# Reshaping a minibinder against the ribonuclease VapC

The target was the bacterial ribonuclease VapC, and the starting design was an 85-residue minibinder.

Target sequence: MEVSGVCVDTSAYSHLKRGRDTLRLRLEEADSVYVPATVLGELFAGFEQGARRDENALELREFLLQPAVTVVSADENVAERYGKVVQQLRAQGTPIPTNDIWVSAAALETGSRLLSYDSHFEHVPGLIVESP

Starting design: MSEVTREYLRRYGLEVEENTATLTVAGQRKTITVKPGEQKSITADDPRKRKRYTVRLKYEEKQNIVVIEIFENGKRIVKVAVLLN

Nothing was tested at the bench, so every structure and every effect on binding described here is a model's prediction.

The binder laid its seventh strand along the target's C-terminal stretch, with backbone hydrogen bonds from Ile77, Lys79 and Ala81 to the target's Ser131, Val129 and Gly126, respectively. Its Val80 rested against target residues Gly126, Leu127 and Ile128. From the binder's first helix, Thr5 touched the target's Ile128, and Tyr8 lay against Arg113, Ile128 and Glu130. Nearby, the binder's Glu60, Gln63 and Ile65 met a target patch that included Gln92, Thr94 and His123.

Each variant carried one change to the binder and was compared with the parent, meaning the best design up to that point.

## The pairing strand and the first helix

As a result of Lys79→Phe, predicted affinity increased greatly. Lys79, on the seventh strand, had formed a salt bridge with the target's Glu122. Phenylalanine gave that up but still lay against Glu122 and kept the backbone bond to Val129. The binder's Arg76 now bridged to Glu122 instead, and its Tyr8 reached the target's Val3, while its Gln63 lost contact with Thr94 and its Ile65 and Ala81 with His123. Plausibly, a flat ring covered the nonpolar part of the glutamate well and left the charge to arginine. This variant became the parent.

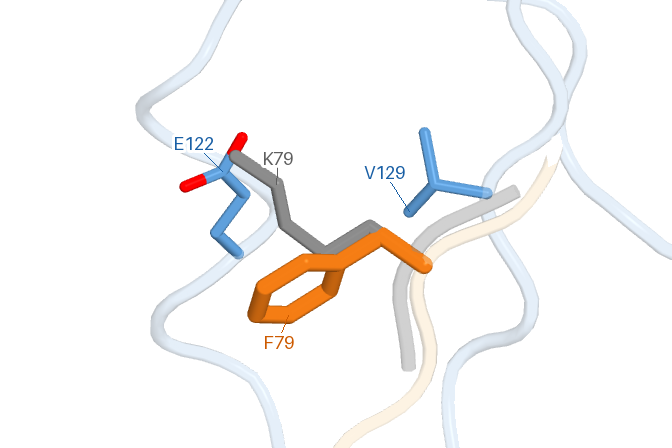
Lys79→Phe beside target Glu122 and Val129, with the old side chain in gray, the new one in orange and the target's residues in blue. In every panel, a dashed line is a polar contact in that particular model; some don't hold up in repeat predictions, and the text doesn't count them.

The model suggested that Ala81→Ser left affinity for the target about where it was. Further along the same strand, serine preserved the backbone bond to the target's Gly126, and its hydroxyl found no new partner. The binder's Tyr8 slipped off the target's Val3 at no evident cost. Alanine was retained.

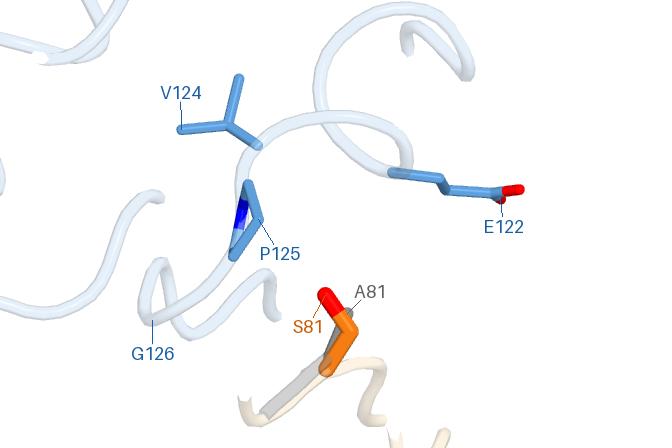
Ala81→Ser, shown with target Glu122, Val124, Pro125 and Gly126.

With Glu7→Asp, the binder was predicted to grip the target about as well as before. This first-helix residue traded contact with the target's Met1 for contact with Glu2. Both sit at the very start of the target chain, which probably offers little firm purchase, and the change was not kept.

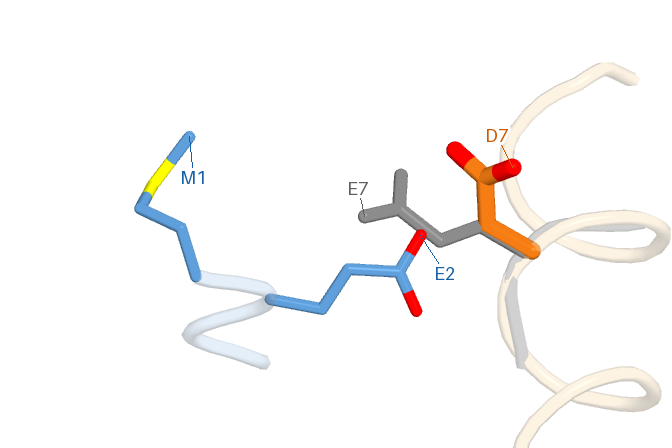
Glu7→Asp near target Met1 and Glu2.

The computed outcome of Ala81→Tyr was a large loss of binding. The model could no longer place the binder with confidence, so the new contacts were unknown. Since alanine and serine both fitted, a likely explanation is that the bulky ring lacked room where the strand bonds to the target's Gly126.

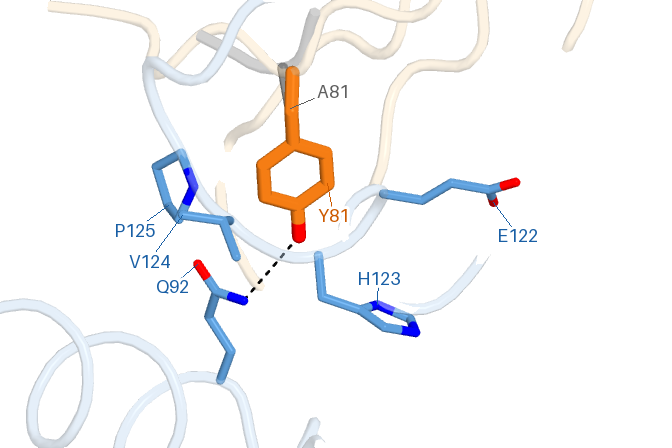
Ala81→Tyr, shown with target Gln92, Glu122, His123, Val124 and Pro125.

## Around the target's Glu122 and His123

As a result of Arg76→Ala, modelled affinity fell sharply. In the parent, this seventh-strand arginine supplied the salt bridge to the target's Glu122. Alanine has neither the charge nor the reach for that, and no reliable arrangement of the complex emerged. The bridge appeared to be an important anchor.

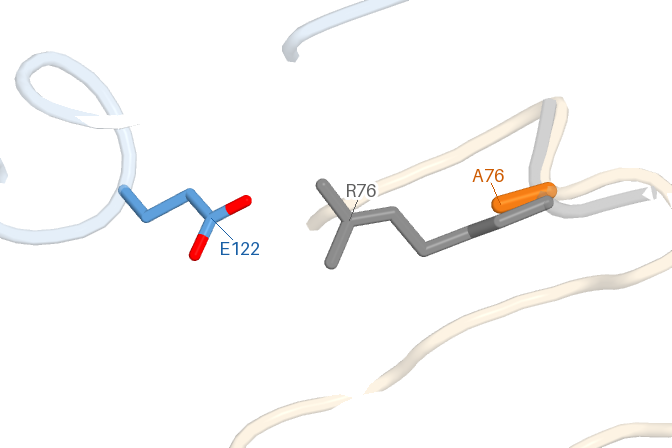
Arg76→Ala near target Glu122, with the variant laid onto the parent's pose.

The model suggested that Ile65→Trp left affinity far higher than before. In the parent, Ile65 on the sixth strand only grazed the target's Gln92 and Pro125. Tryptophan settled against both and against His123, its broad ring apparently spanning a surface that isoleucine was too small to cover. Elsewhere, the binder's Thr5, Val80 and Leu83 picked up contacts with the target's Ile128, Gly126 and Pro125, respectively, while Tyr8 left Val3. This variant, carrying Lys79→Phe/Ile65→Trp, became the parent.

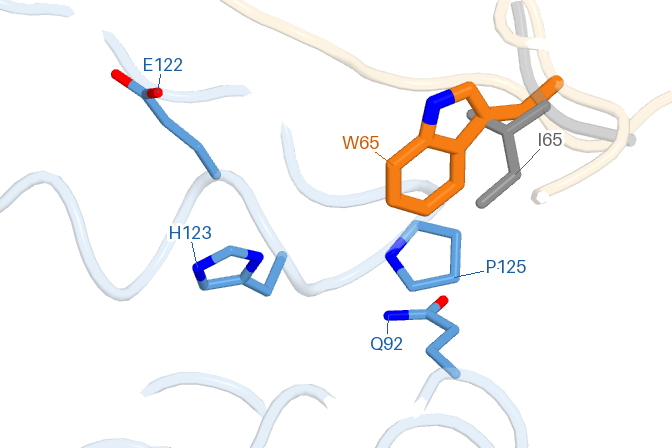
Ile65→Trp among target Gln92, Glu122, His123 and Pro125.

With Arg76→Tyr, the binder was expected to grip the target far worse. Tyrosine is large and can donate a hydrogen bond, but it cannot replace the charge pairing with the target's Glu122. The model found no convincing placement, which suggested that bulk was not what this position needed.

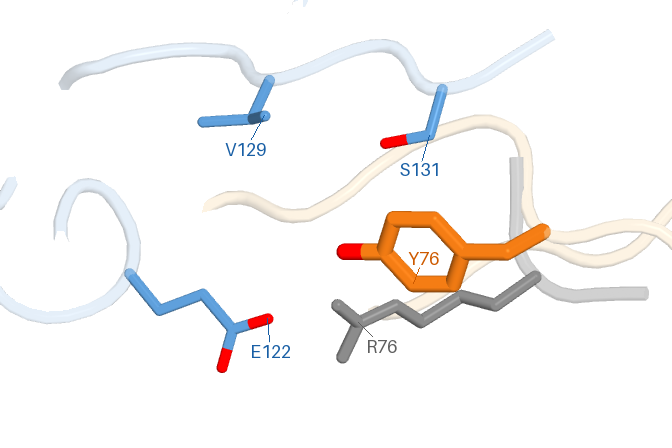
Arg76→Tyr with target Glu122, Val129 and Ser131, the variant superimposed on the parent's pose.

The predicted outcome of Phe79→Tyr was no real change in binding. The ring still lay against the target's Glu122, the backbone bond to Val129 remained, and a hydrogen bond to the backbone of Glu122 was added. A polar group must give up water to make such a bond, which may be why it brought no net benefit. The parent kept phenylalanine.

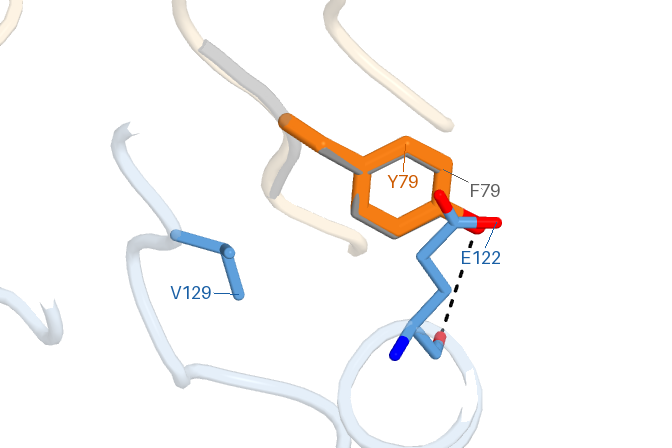
Phe79→Tyr beside target Glu122 and Val129.

As a result of Trp65→Arg, computed affinity decreased. Arginine made a hydrogen bond to the backbone of the target's Glu122 but surrendered tryptophan's contacts with Gln92, His123 and Pro125. One polar link from a flexible chain seemed a poor exchange for a rigid surface touching all three.

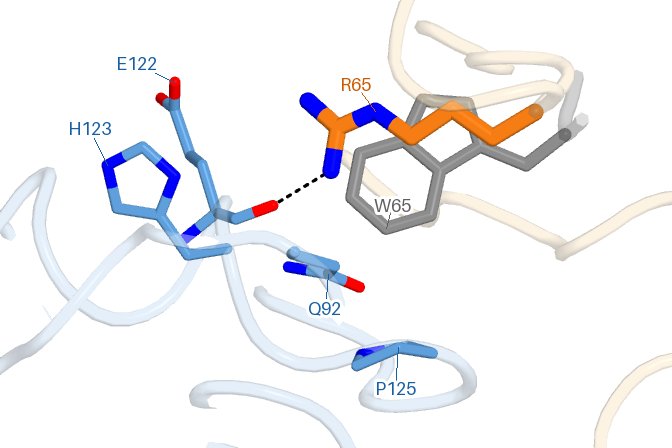
Trp65→Arg among target Gln92, Glu122, His123 and Pro125.

The model suggested that Arg76→His left affinity far lower than before, and the binder's position became uncertain. Histidine is shorter than arginine and mostly uncharged at neutral pH, so it was unlikely to sustain the salt bridge to the target's Glu122.

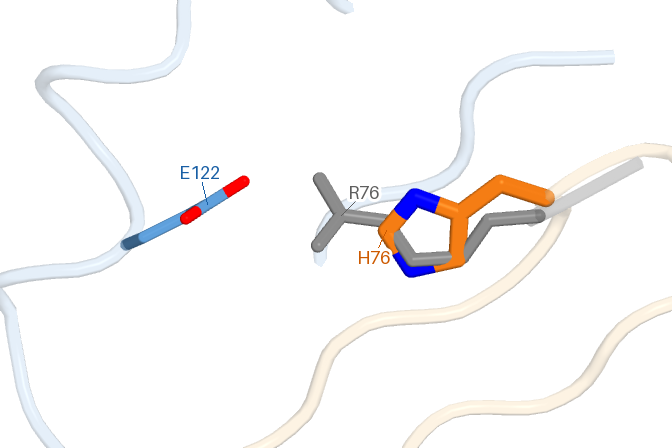
Arg76→His near target Glu122, with the variant overlaid on the parent's pose.

With Phe79→Leu, the binder's modelled grip on the target was much weaker. Leucine still touched the target's Glu122 and kept the backbone bond to Val129, so the contacts did not explain the drop. Taken with the results for lysine and tyrosine, it suggested that position 79 favored a flat aromatic ring and that hydrophobicity alone was not enough.

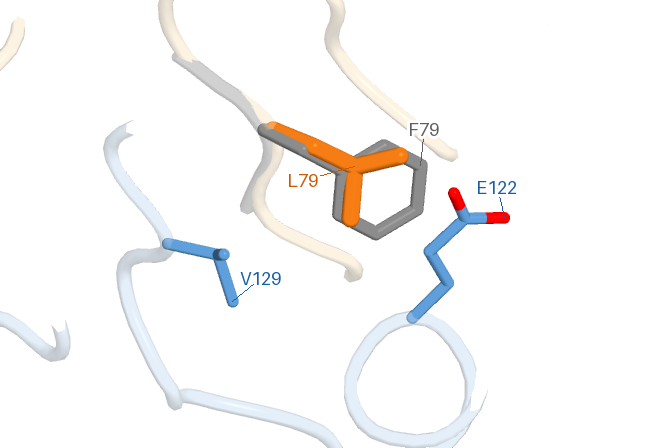
Phe79→Leu beside target Glu122 and Val129.

## The helix face and the neighboring strand

The outcome of Tyr12→Asp was a predicted loss of binding. Tyr12, on the first helix, had only brushed the target's Arg26 and Glu130, whereas aspartate formed a salt bridge with Arg113. The binder's Thr5 and Tyr8 also gained hydrogen bonds involving backbone atoms, with the target's Gly126 and Arg113 respectively, but Tyr8 no longer rested against Glu130. That lost contact, or the new negative charge near Glu130, may have outweighed the added bonds.

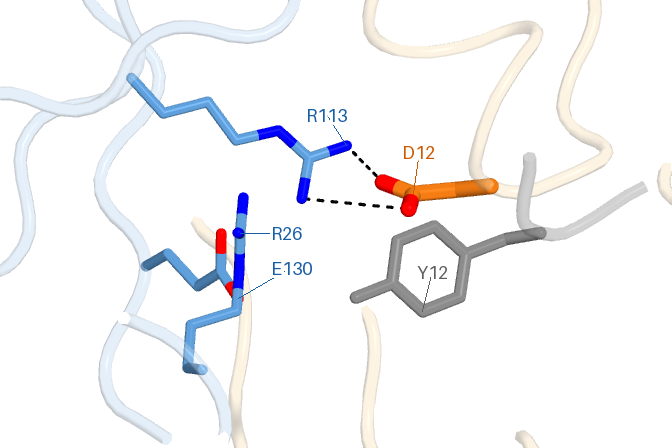
Tyr12→Asp, shown with target Arg26, Arg113 and Glu130.

As a result of Arg76→Gln, expected affinity dropped steeply. Glutamine offers a fairly long, polar side chain, yet the model could not settle on a bound arrangement. The capacity to hydrogen-bond apparently did not make up for losing a positive charge opposite the target's Glu122.

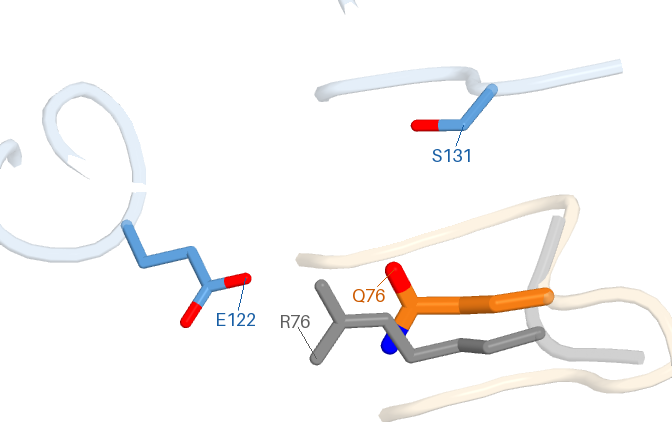
Arg76→Gln with target Glu122 and Ser131, the variant laid onto the parent's pose.

The model suggested that Tyr8→Met left affinity lower than before. Methionine maintained the first helix's contacts with the target's Arg113 and Ile128, but lost both the packing against Glu130 and the hydrogen bond to it. Tyrosine probably suited this mixed surface because it pairs a nonpolar ring with a hydroxyl that can bond to an acid.

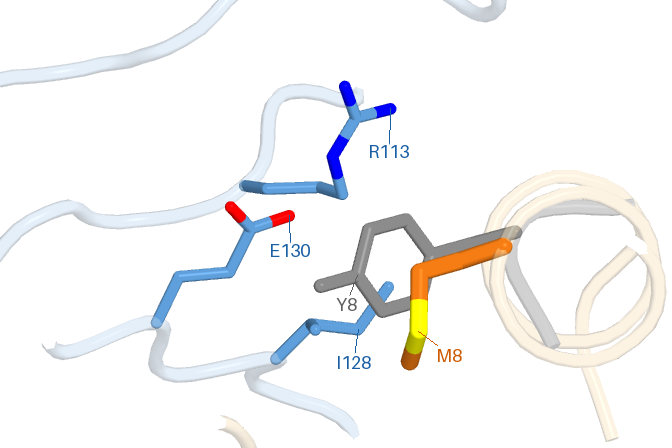
Tyr8→Met among target Arg113, Ile128 and Glu130.

With Arg76→Phe, the binder was predicted to hold the target far less well. Phenylalanine has no charged or polar group to offer the target's Glu122, and again no trustworthy complex was obtained. A ring that served well at position 79 did not serve here, although both positions met the same glutamate.

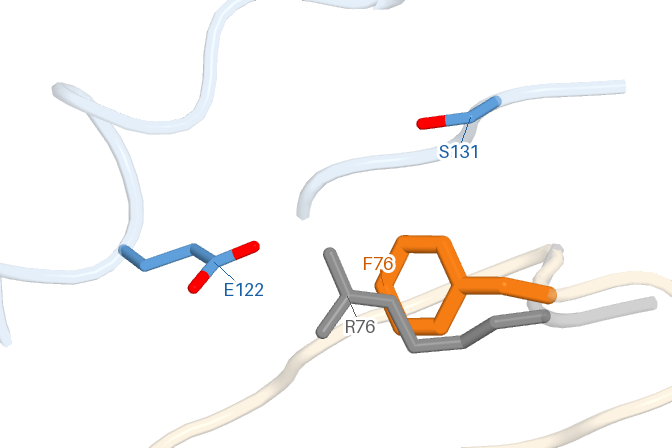
Arg76→Phe with target Glu122 and Ser131, the variant overlaid on the parent's pose.

The modelled outcome of Leu83→Ile was essentially unchanged binding. Near the end of the seventh strand, either side chain lay against the target's Pro125. The two are equally sized and nonpolar, and this contact seemed indifferent to where the chain branched. Leucine stayed.

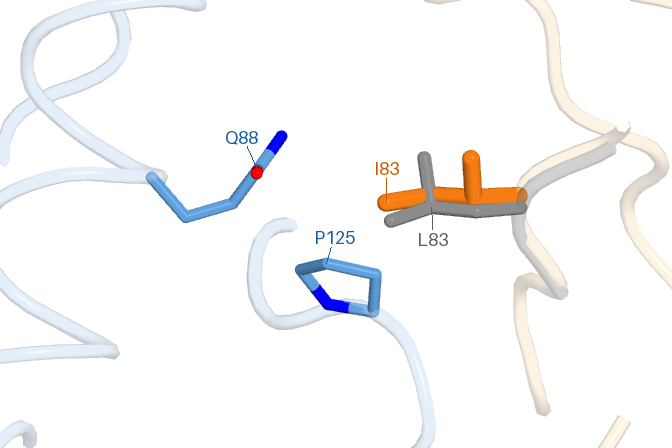
Leu83→Ile near target Gln88 and Pro125.

As a result of Ala81→Glu, predicted affinity decreased greatly, and the binder had no dependable placement. Like tyrosine, glutamate may have been too large for the spot where the strand bonds to the target's Gly126. Its negative charge could also have been unwelcome near the target's Glu122.

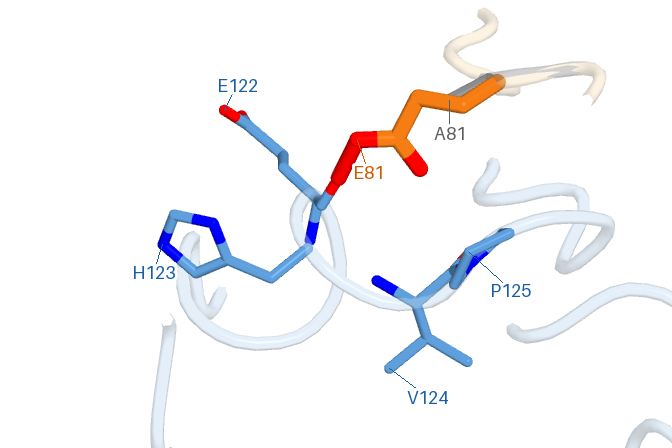
Ala81→Glu, shown with target Glu122, His123, Val124 and Pro125.

The model suggested that Arg11→Lys left affinity roughly where it was. Arg11, on the first helix, made only glancing contact with the target's Glu2 and Ser4, and lysine just skimmed Ser4. Exchanging one positive side chain for another at the fringe seemed to matter little, and the change was not adopted.

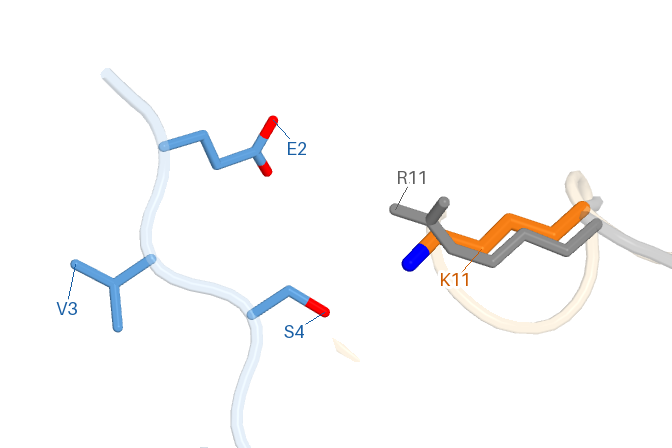
Arg11→Lys near target Glu2, Val3 and Ser4.

## The resulting complex

The best design overall was Lys79→Phe/Ile65→Trp. It was predicted to bind far better than the starting design, and its interface was modelled with confidence.

Final design: MSEVTREYLRRYGLEVEENTATLTVAGQRKTITVKPGEQKSITADDPRKRKRYTVRLKYEEKQNWVVIEIFENGKRIVFVAVLLN

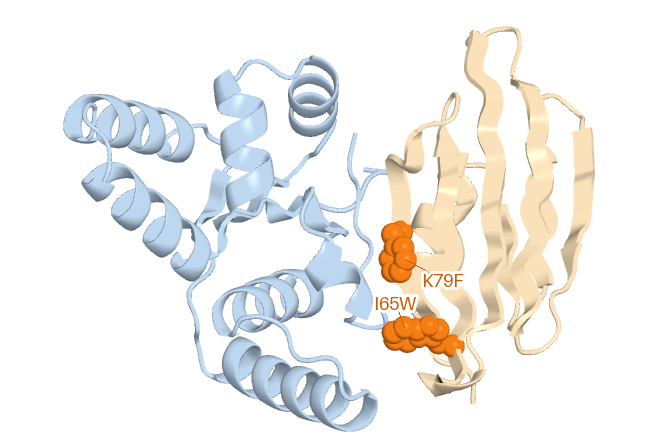
The whole final complex, with the target in pale blue, the binder in pale orange and the side chains that differ from the start as orange spheres.

## What this target wants from a binder

The predictions favored a strand paired with the target's C-terminal stretch, through backbone bonds from binder positions 77, 79 and 81, with Val80 against the target's Gly126, Leu127 and Ile128. Around the target's Glu122 they favored two kinds of side chain: arginine at binder position 76 for a salt bridge, and phenylalanine or tyrosine at 79 for packing. Position 65 did best with tryptophan, broad enough to cover the target's Gln92, His123 and Pro125. On the helix, tyrosine at 8 suited the target's Arg113, Ile128 and Glu130, and position 81 on the strand called for something small, alanine or serine. Conservative changes at 7, 11 and 83 made little difference.

The predictions argued against neutral replacements for Arg76, large side chains at 81, leucine at 79, arginine at 65, methionine at 8 and aspartate at 12. A new hydrogen bond or salt bridge did not by itself improve modelled binding, and the variants that gained one at positions 12 and 65 while giving up aromatic packing fared worse.